# Antibody Fv design against ubiquitin-related modifier 1

The target was the ubiquitin-related modifier 1 homolog from Paramecium: MKIIVDFGGGLDICFENKKELTLEFEEQQIKMTDLITRLKTLCNPKKLDFFYTQQLRPGILVLINDADWELEDKEEAQLQHNDRVSFISTLHGG

The starting Fv, numbered sequentially along each chain, was: VH: QVQLQQSGPELVRPGVSVKISCKGSGHTSDDYHMHWVRQSHVKSLEWIGVIDPEIGVMNYNQRFKGKATMTVDKSSSTAYLELARLTSEDSAIYYCSRFDFDGDEIKSYWGQGTTLTVSS VL: DIMLTQSPLSLPVSLGDQASISCRSSQGLGGRYAAHLFEWYLQKPGQSPKLLIYKGSRRESGVPDRFSGSGSGTDFILKISRVEAEDLGVYYCFQHSDSSNTFGGGTKLEIK

The predicted pose of the binder on its target:
């Protein structure tokens, strides 16, 4: 399956200044926590703290198809093929 | 009870620096952002900057770079705003504001404000 | 910088009235997620500003449900379904969708 990820608020600096990634998964069904785990491996290790410490850094807005992930059960949200997931830092640049 | 207590009013001459403090008490969250905002009759509310003390990341309004410096002493739960090379345009009430995060919920707290008067 | 223009500047009401306060940005706020990076504050006379609405529409704890926020693109609205005396003061919108983070100029809600 394919997931489209985009970054706002300067988080792209953690991902080689890419504002959008297209990620491929062999699984037919994944959860948000699976996506976040993949993103942690793609994140620049020197900047990982901007994205994730013991959890996503407080103040990161997470949207699934432009809706707050709280509406989709957050970390347990089920993702579908071609879903767009947005991570937006409210610290605005790091 | 949860509160932010700011240092008292300052009356200063142009060209000097001042350091405003904001001491937190009664907070239960270690995950927070501290903001600084000023208010004047001329420009109303202006956002100065934000700091995440846990990771040491901060972001300044471009207009305040070189003017404002934010620091936090985590051991005393005290945030500081230093303002340099003051002019009469810096006369305002300065507020600290703390955003505590509990999952996706935000609780916000504001200091009482610190009046800065820079004599002309 | 993104400028936020509030209207009206002064809104005289009777207690129990419905009130609407508008905030318009000078340019789009990042398209798809602009509405989530928008806040409303109330400053009562002699007090610090206080958060009412964050993420465009979510009330902070303790804020009565007569307050609602909405909007998209460049146009954002705060509604008060039944104005009470404790609601009087100056309302500010705030956006943090770009690095400038800006407040609106304020709307004074006052008794006729």
């Amino acid at each position: 399956m394919k997931i489209i990820v985009d970054f706002g608020g300067g988080l792209d600096i953690c991902f080689e200044n890419k504002k959008e990634l297209t990620l491929e998964f062999e699984e037919q069904q994944i959860k948000m926590t699976d996506l976040i785990t993949r993103l942690k491996t793609l994140c620049n290790p020197k900047k990982l703290d901007f994205f994730y410490t013991q959890q996503l850094r407080p103040g990161i807005l997470v949207l699934i198809n432009d809706a707050d992930w709280e509406l989709e059960d957050k970390e347990e949200a089920q993702l579908q093929h071609n879903d767009r997931v947005s991570f937006i830092s409210t610290l605005h640049g790091g | 009870q949860v509160q932010l207590q700011q240092s008292g009013p300052e009356l200063v001459r142009p060209g000097v620096s001042v350091k405003i403090s904001c001491k937190g008490s009664g907070h239960t969250s270690d995950d927070y952002h501290m903001h600084w905002v000023r208010q004047s009759h001329v420009k109303s509310l202006e956002w100065i900057g934000v700091i995440d003390p846990e990771i040491g990341v901060m972001n300044y309004n471009q207009r305040f770079k070189g003017k404002a410096t934010m620091t936090v002493d985590k051991s005393s739960s005290t945030a500081y705003l230093e303002l340099a090379r003051l002019t009469s345009e810096d006369s305002a009430i300065y507020y600290c504001s703390r955003f505590d995060f509990d999952g996706d919920e935000i609780k916000s707290y504001w200091g009482q404000g610190t009046t800065l008067t820079v004599s002309s | 910088d993104i400028m936020l223009t509030q209207s009206p500047l002064s809104l005289p009401v009777s207690l129990g009235d419905q009130a609407s306060i508008s905030c318009r940005s000078s340019q789009g706020l990042g398209g798809r997620y602009a509405a989530h990076l928008f806040e409303w504050y109330l400053q009562k006379p002699g007090q610090s500003p206080k958060l009412l609405i964050y993420k465009g529409s979510r009330r902070e704890s303790g804020v009565p449900d007569r307050f609602s926020g909405s909007g998209s693109g460049t146009d954002f609205i705060l509604k008060i379904s039944r104005v009470e005396a404790e609601d009087l003061g100056v309302y500010y919108c705030f956006q943090h969708s770009d690095s400038s983070n800006t407040f609106g100029g304020g709307t004074k809600l006052e008794i006729k």

All structures and binding changes here were predicted by computer, and none was measured at the bench.

## CDR-H2 and the light-chain loops

In round 1, incorporating heavy p.Glu54Asp + p.Val57Ala and light p.Tyr33Trp + p.Ser97Gly was predicted to boost affinity. Heavy Asp54 formed a salt bridge with target Arg57, while heavy Asp31 lost its own. Light Trp33 spread its larger ring over target Asp6, Gly8, Ser86 and Ile88, and light Gly97 made a backbone hydrogen bond with target Gly94. Heavy Ala57 kept target Phe50 but lost Leu91. No single mutation could be credited, and all were carried forward as the new parent.

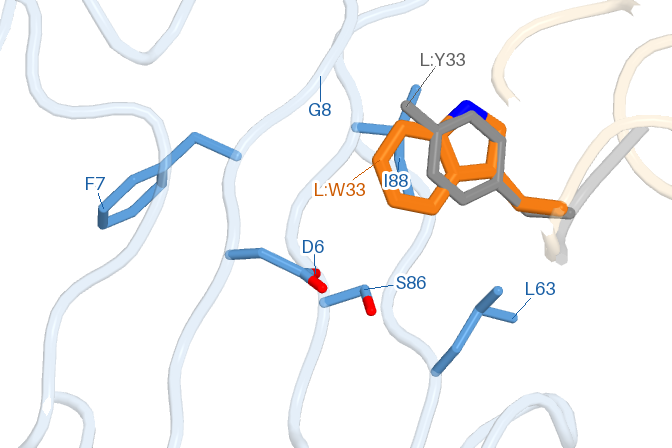
Light p.Tyr33Trp beside target Asp6, Phe7, Gly8, Leu63, Ser86 and Ile88, with the old side chain gray, the new one orange and target residues blue. In every panel, a dashed line is a polar contact in that particular model; some don't hold up in repeat predictions, and the text doesn't count them.

For round 2, consider heavy p.Asp104Asn and light p.Arg32Lys + p.Gly97Asn, which greatly worsened modelled binding. No reliable pose emerged, so the parent stayed. There, light Arg32 had bridged target Asp6 and Asp66 and hydrogen-bonded to Ser86. Lysine retained the charge but perhaps could not replace the broad guanidinium group.

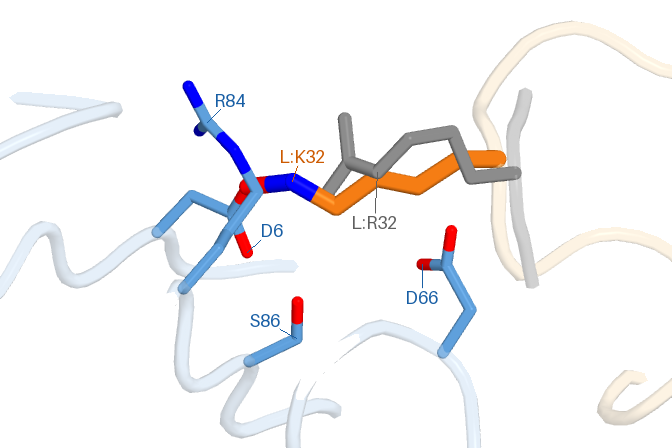
Light p.Arg32Lys beside target Asp6, Asp66, Arg84 and Ser86.

Introducing heavy p.Asp52Phe + p.Ile55Ala and light p.Asp98His + p.Asn101Ser in round 3 sharply lowered predicted affinity relative to the parent. The variant could not be placed with confidence. Phenylalanine could not reproduce heavy Asp52's salt bridge with target Arg57, and alanine offered less surface than heavy Ile55 for target Asp49 and Phe50.

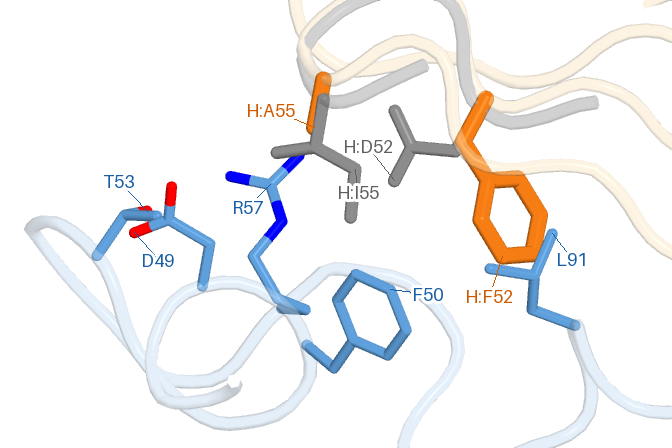
Heavy p.Ile55Ala + p.Asp52Phe, laid onto the parent's pose, with target Asp49, Phe50, Arg57 and Leu91.

In round 4, incorporating heavy p.Ile55Ser and light p.Arg32Lys + p.Asp98Leu + p.Ser100Thr was expected to reduce affinity severely. The pose was again uncertain. The set repeated the lysine at light 32, made heavy 55 small and polar, and replaced light Asp98, which had rested against target Gly94. Any of these could have contributed.

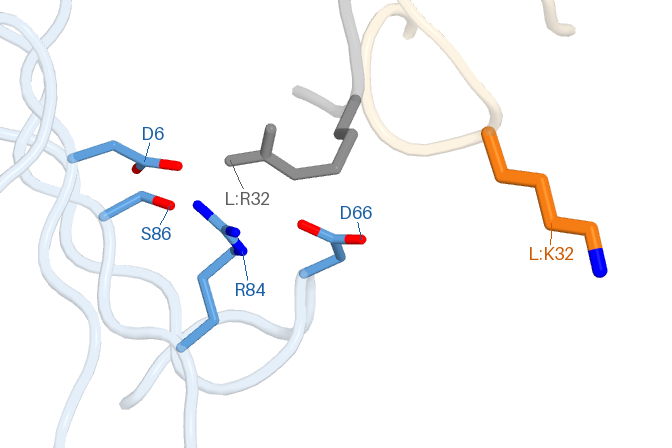
Light p.Arg32Lys, laid onto the parent's pose, with target Asp6, Asp66, Arg84 and Ser86.

For round 5, consider heavy p.His33Tyr + p.Ile55Tyr + p.Phe101Thr and light p.Asp98Gln, which left predicted binding far weaker and the pose unresolved. In the parent, heavy His33 had hydrogen-bonded to the backbone of target Pro58, and heavy Phe101 had covered Pro58 and Gly59. A longer ring at 33 and no ring at 101 may both have suited this loop poorly.

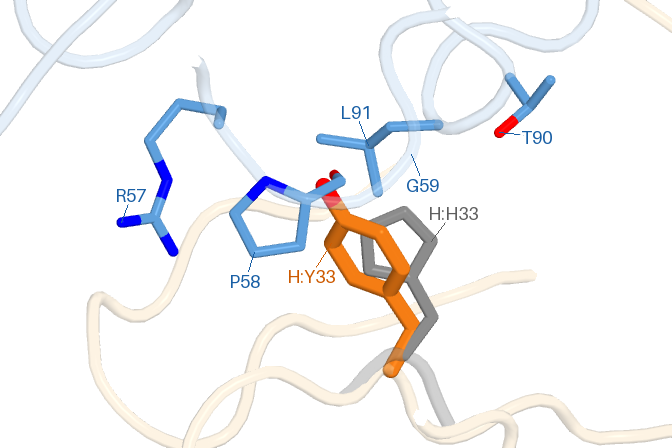
Heavy p.His33Tyr, laid onto the parent's pose, with target Arg57, Pro58, Gly59, Thr90 and Leu91.

## CDR-H3 and its neighbours

Introducing heavy p.Asp104Ser and light p.Ala35Arg + p.Gly56Leu + p.His96Tyr in round 6 kept predicted affinity about the same. Heavy Asp104 had paired with target Lys74 but lay close to the like charge of Glu70. Serine gave up both interactions and hydrogen-bonded to Glu70. Light Tyr96 added a backbone hydrogen bond with target Gly94, while light Leu37 lost target Ile88. Gains and losses may have cancelled, and the parent was retained.

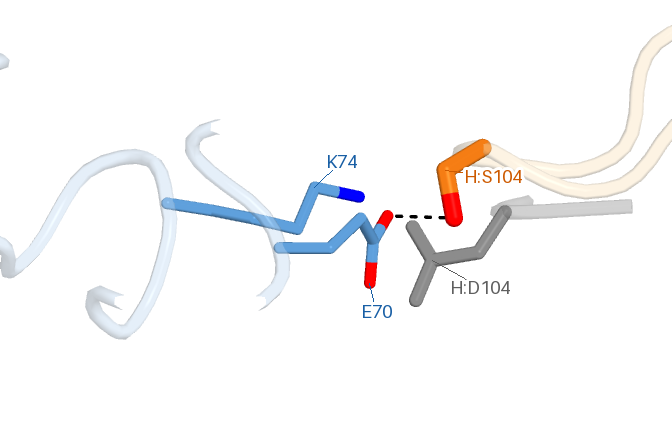
Heavy p.Asp104Ser beside target Glu70 and Lys74.

In round 7, incorporating heavy p.Val50Ile + p.Ile51Leu + p.Phe101Gln was predicted to reduce affinity greatly, and no dependable pose was found. The first two mutations were conservative changes near target Leu91. The third put a polar amide where an aromatic ring had lain on target Pro58 and Gly59, a plausible but unproven cause.

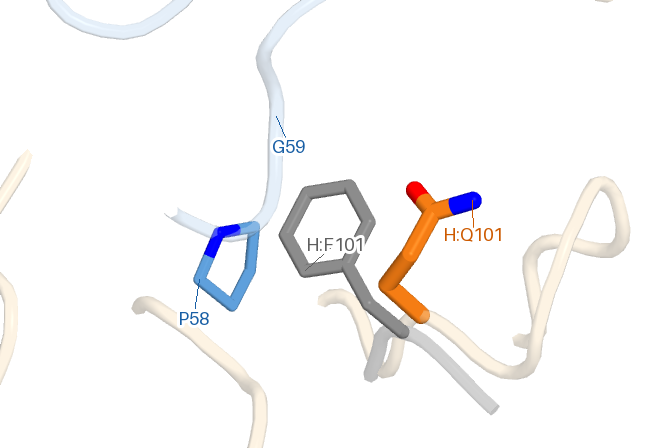
Heavy p.Phe101Gln, laid onto the parent's pose, with target Pro58 and Gly59.

For round 8, consider heavy p.Asp104Ser + p.Glu105Tyr and light p.Leu29Gly, which improved modelled binding and gave the next parent. Heavy Ser104 lay against target Glu70 without repelling it, at the cost of the Lys74 salt bridge. Heavy Ala57 reached target Leu91, and light Arg32 lost its hydrogen bond to target Ser86. Neither heavy Tyr105 nor light Gly29 made a lasting contact. Removing negative charge near an acidic patch may have helped, although Ser104 had brought no net gain in round 6.

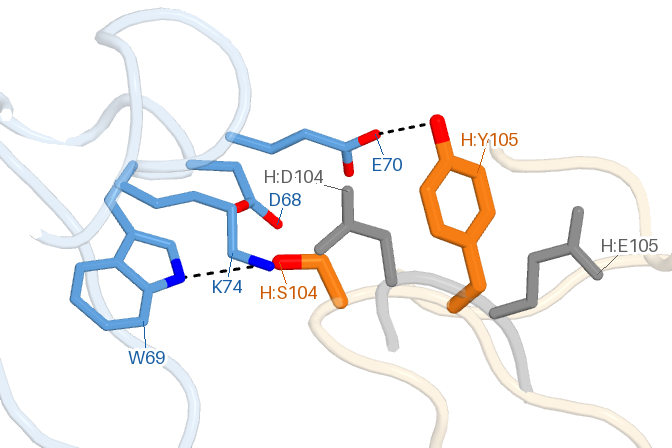
Heavy p.Asp104Ser + p.Glu105Tyr beside target Asp68, Trp69, Glu70 and Lys74.

## Around target Arg57, Pro58 and Leu91

Introducing heavy p.His33Leu + p.Asp54Glu + p.Tyr105Glu and light p.Ala35Arg in round 9 lowered computed affinity far below the new parent's. Heavy Leu33 touched target Pro58 but could not hydrogen-bond to it, and no longer reached Leu91. Heavy Glu54 lost the salt bridge with target Arg57, which heavy Asp31 regained. Heavy Glu105 also brought an acid back near target Glu70.

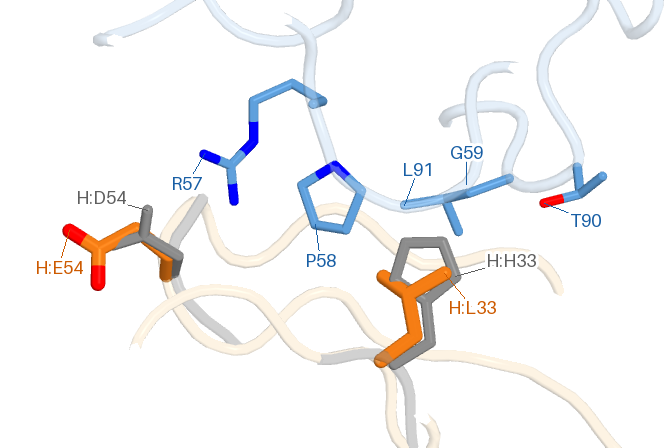
Heavy p.His33Leu + p.Asp54Glu beside target Arg57, Pro58, Gly59, Thr90 and Leu91.

In round 10, incorporating heavy p.Val50Leu + p.Ile55Leu + p.Tyr105Leu was expected to reduce affinity. Heavy Leu50 still met target Leu91, and heavy Leu55 extended from target Asp49 to Phe50 and Arg57, while heavy Ala57 lost Phe50. These contacts did not clearly explain the decline, and the parent stood.

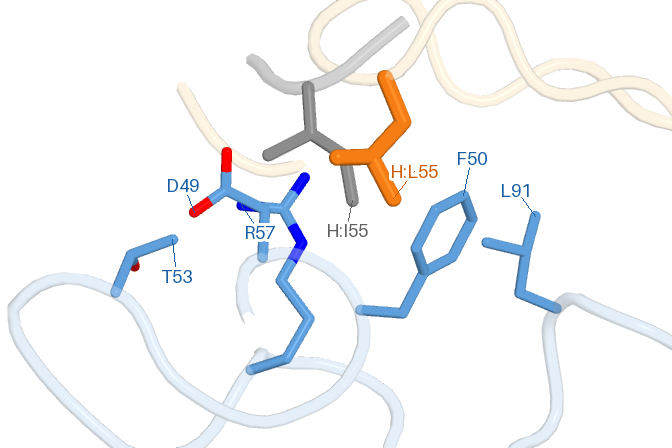
Heavy p.Ile55Leu beside target Asp49, Phe50, Arg57 and Leu91.

For round 11, consider heavy p.Ile51Val + p.Asp52Asn + p.Ala57Arg + p.Tyr105Leu, which made predicted binding much worse. Heavy Asn52, similar in size to aspartate but uncharged, only grazed target Arg57, and both mutated positions 52 and 57 lost target Leu91. The hydrogen bonds from heavy Asp31 to target Gln55 and heavy His33 to target Pro58 also disappeared, suggesting that these neighbouring contacts depended on one another.

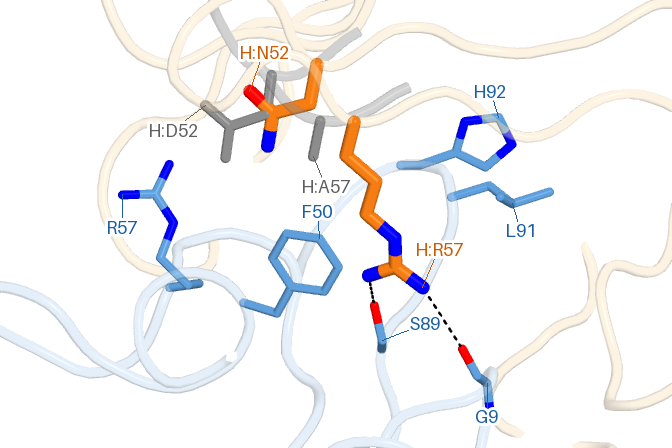
Heavy p.Ala57Arg + p.Asp52Asn beside target Phe50, Arg57, Leu91 and His92.

Introducing heavy p.Asp31Ser + p.Ile55Met + p.Phe101Pro + p.Gly103Asp in round 12 steeply lowered modelled affinity. Heavy Ser31 lacked the hydrogen bond to target Gln55, and heavy Pro101 only brushed Pro58. Heavy Met55 added contacts with target Phe50 and Arg57, but as in round 10, wider contact there did not accompany a better prediction.

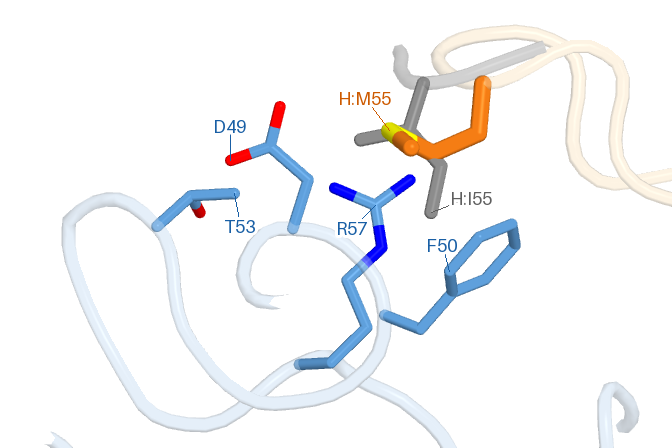
Heavy p.Ile55Met beside target Asp49, Phe50, Thr53 and Arg57.

In round 13, incorporating heavy p.Val50Ser + p.Asp52Asn + p.Phe101Pro was predicted to cut affinity sharply. The pose shifted as heavy Ser50 all but lost target Leu91, heavy Asn52 lacked the Arg57 salt bridge, and heavy Pro101 left the target. New contacts from heavy His33 and His35 to the target's C-terminal tail apparently did not compensate.

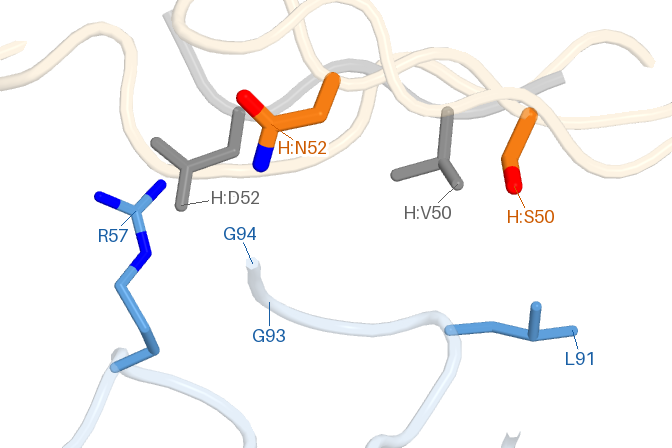
Heavy p.Asp52Asn + p.Val50Ser beside target Arg57, Leu91, Gly93 and Gly94.

## Charged and aromatic contacts across the loops

For round 14, consider heavy p.Ile51Val + p.Phe101Met + p.Ser104Asp and light p.Ser99Thr, which worsened computed binding. Heavy Met101 kept target Pro58 but lost Gly59, so a flexible hydrophobe seemed only a partial substitute for the ring. Heavy Asp104 sat near the like charges of target Asp68 and Glu70 without recovering the Lys74 salt bridge.

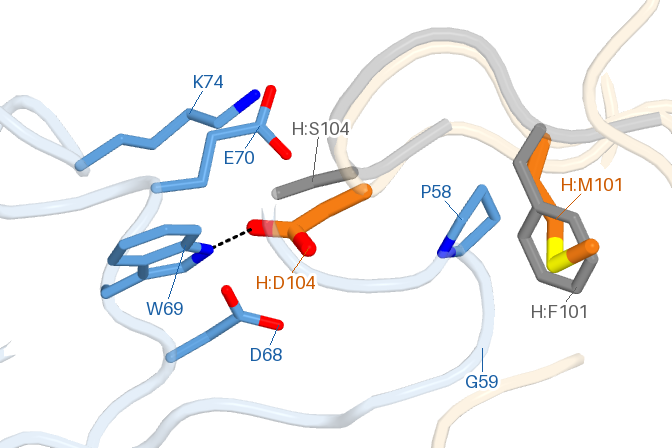
Heavy p.Ser104Asp + p.Phe101Met beside target Pro58, Gly59, Asp68, Glu70 and Lys74.

Introducing heavy p.Asp52His + p.Phe101Gly and light p.Arg32Asn in round 15 greatly lowered predicted affinity. The salt bridges from heavy 52 and light 32 vanished along with the ring at heavy 101. The Fv adopted a different pose, in which heavy His52 and Gly101 merely skimmed target Leu42 and Pro45, respectively.

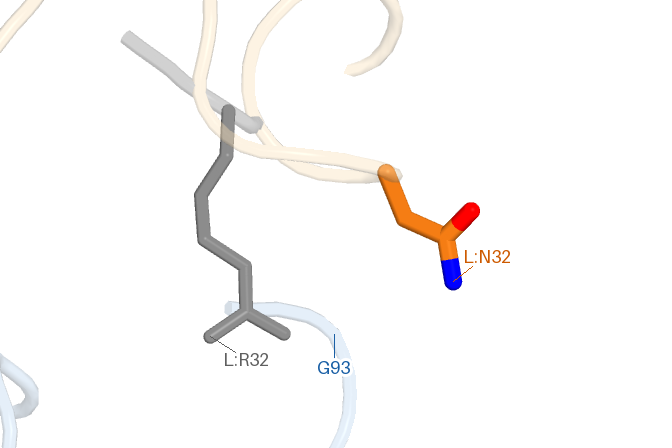
Light p.Arg32Asn, with the parent laid onto the new pose, and target Gly93.

In round 16, incorporating heavy p.Asp31Ile + p.Val50Ile + p.Asp52Leu + p.Ser104Asn was expected to reduce affinity, and the parent was kept. Heavy Asn104 gained a hydrogen bond to target Lys74, and heavy Ile50 retained target Leu91. However, the hydrophobes at heavy 31 and 52 could not make the polar bonds to target Gln55 and Arg57. The pose shifted, and heavy His33 lost its hydrogen bond to target Pro58.

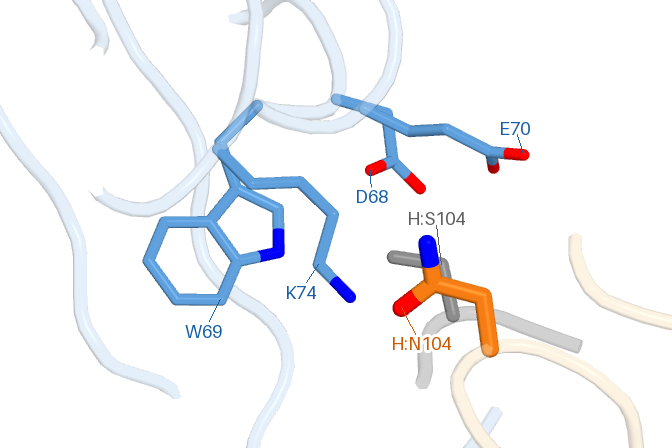
Heavy p.Ser104Asn beside target Asp68, Trp69, Glu70 and Lys74.

## The interface as a whole

The best design came from round 8 and also carried the mutations of round 1. It had a confidently modelled interface and was predicted to bind far better than the starting Fv.

Its sequence was: VH: QVQLQQSGPELVRPGVSVKISCKGSGHTSDDYHMHWVRQSHVKSLEWIGVIDPDIGAMNYNQRFKGKATMTVDKSSSTAYLELARLTSEDSAIYYCSRFDFDGSYIKSYWGQGTTLTVSS VL: DIMLTQSPLSLPVSLGDQASISCRSSQGGGGRWAAHLFEWYLQKPGQSPKLLIYKGSRRESGVPDRFSGSGSGTDFILKISRVEAEDLGVYYCFQHGDSSNTFGGGTKLEIK

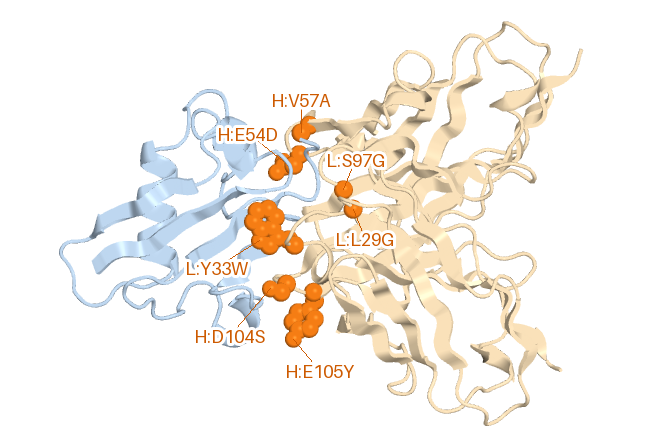
The final complex, with the target pale blue, the binder pale orange and side chains that differ from the start as orange spheres.

Because mutations always came in groups, the preferences at individual positions remained inferences. On the heavy chain, the predictions favored short acids at 52 and 54 for target Arg57, and hydrogen-bonding Asp31 and His33 for target Gln55 and Pro58. They also favored aromatic Phe101 over target Pro58 and Gly59, compact hydrophobes at 50 and 57 around target Leu91, Ile55 beside target Asp49, and a small neutral residue at 104 beside target Glu70.

On the light chain, they favored a broad aromatic at 33 across the target's strands and Arg32 between target Asp6 and Asp66. Light His36 and Leu37 covered target Leu61, and light Lys55 and Arg58 paired with target Asp68 and Glu70, but these positions were never varied.

The predictions argued against placing acids near target Asp68 and Glu70, or exchanging established salt bridges and hydrogen bonds for extra packing. Every variant that replaced heavy His33, Asp52, Ile55 or Phe101, or light Arg32, was predicted to bind less well than its parent.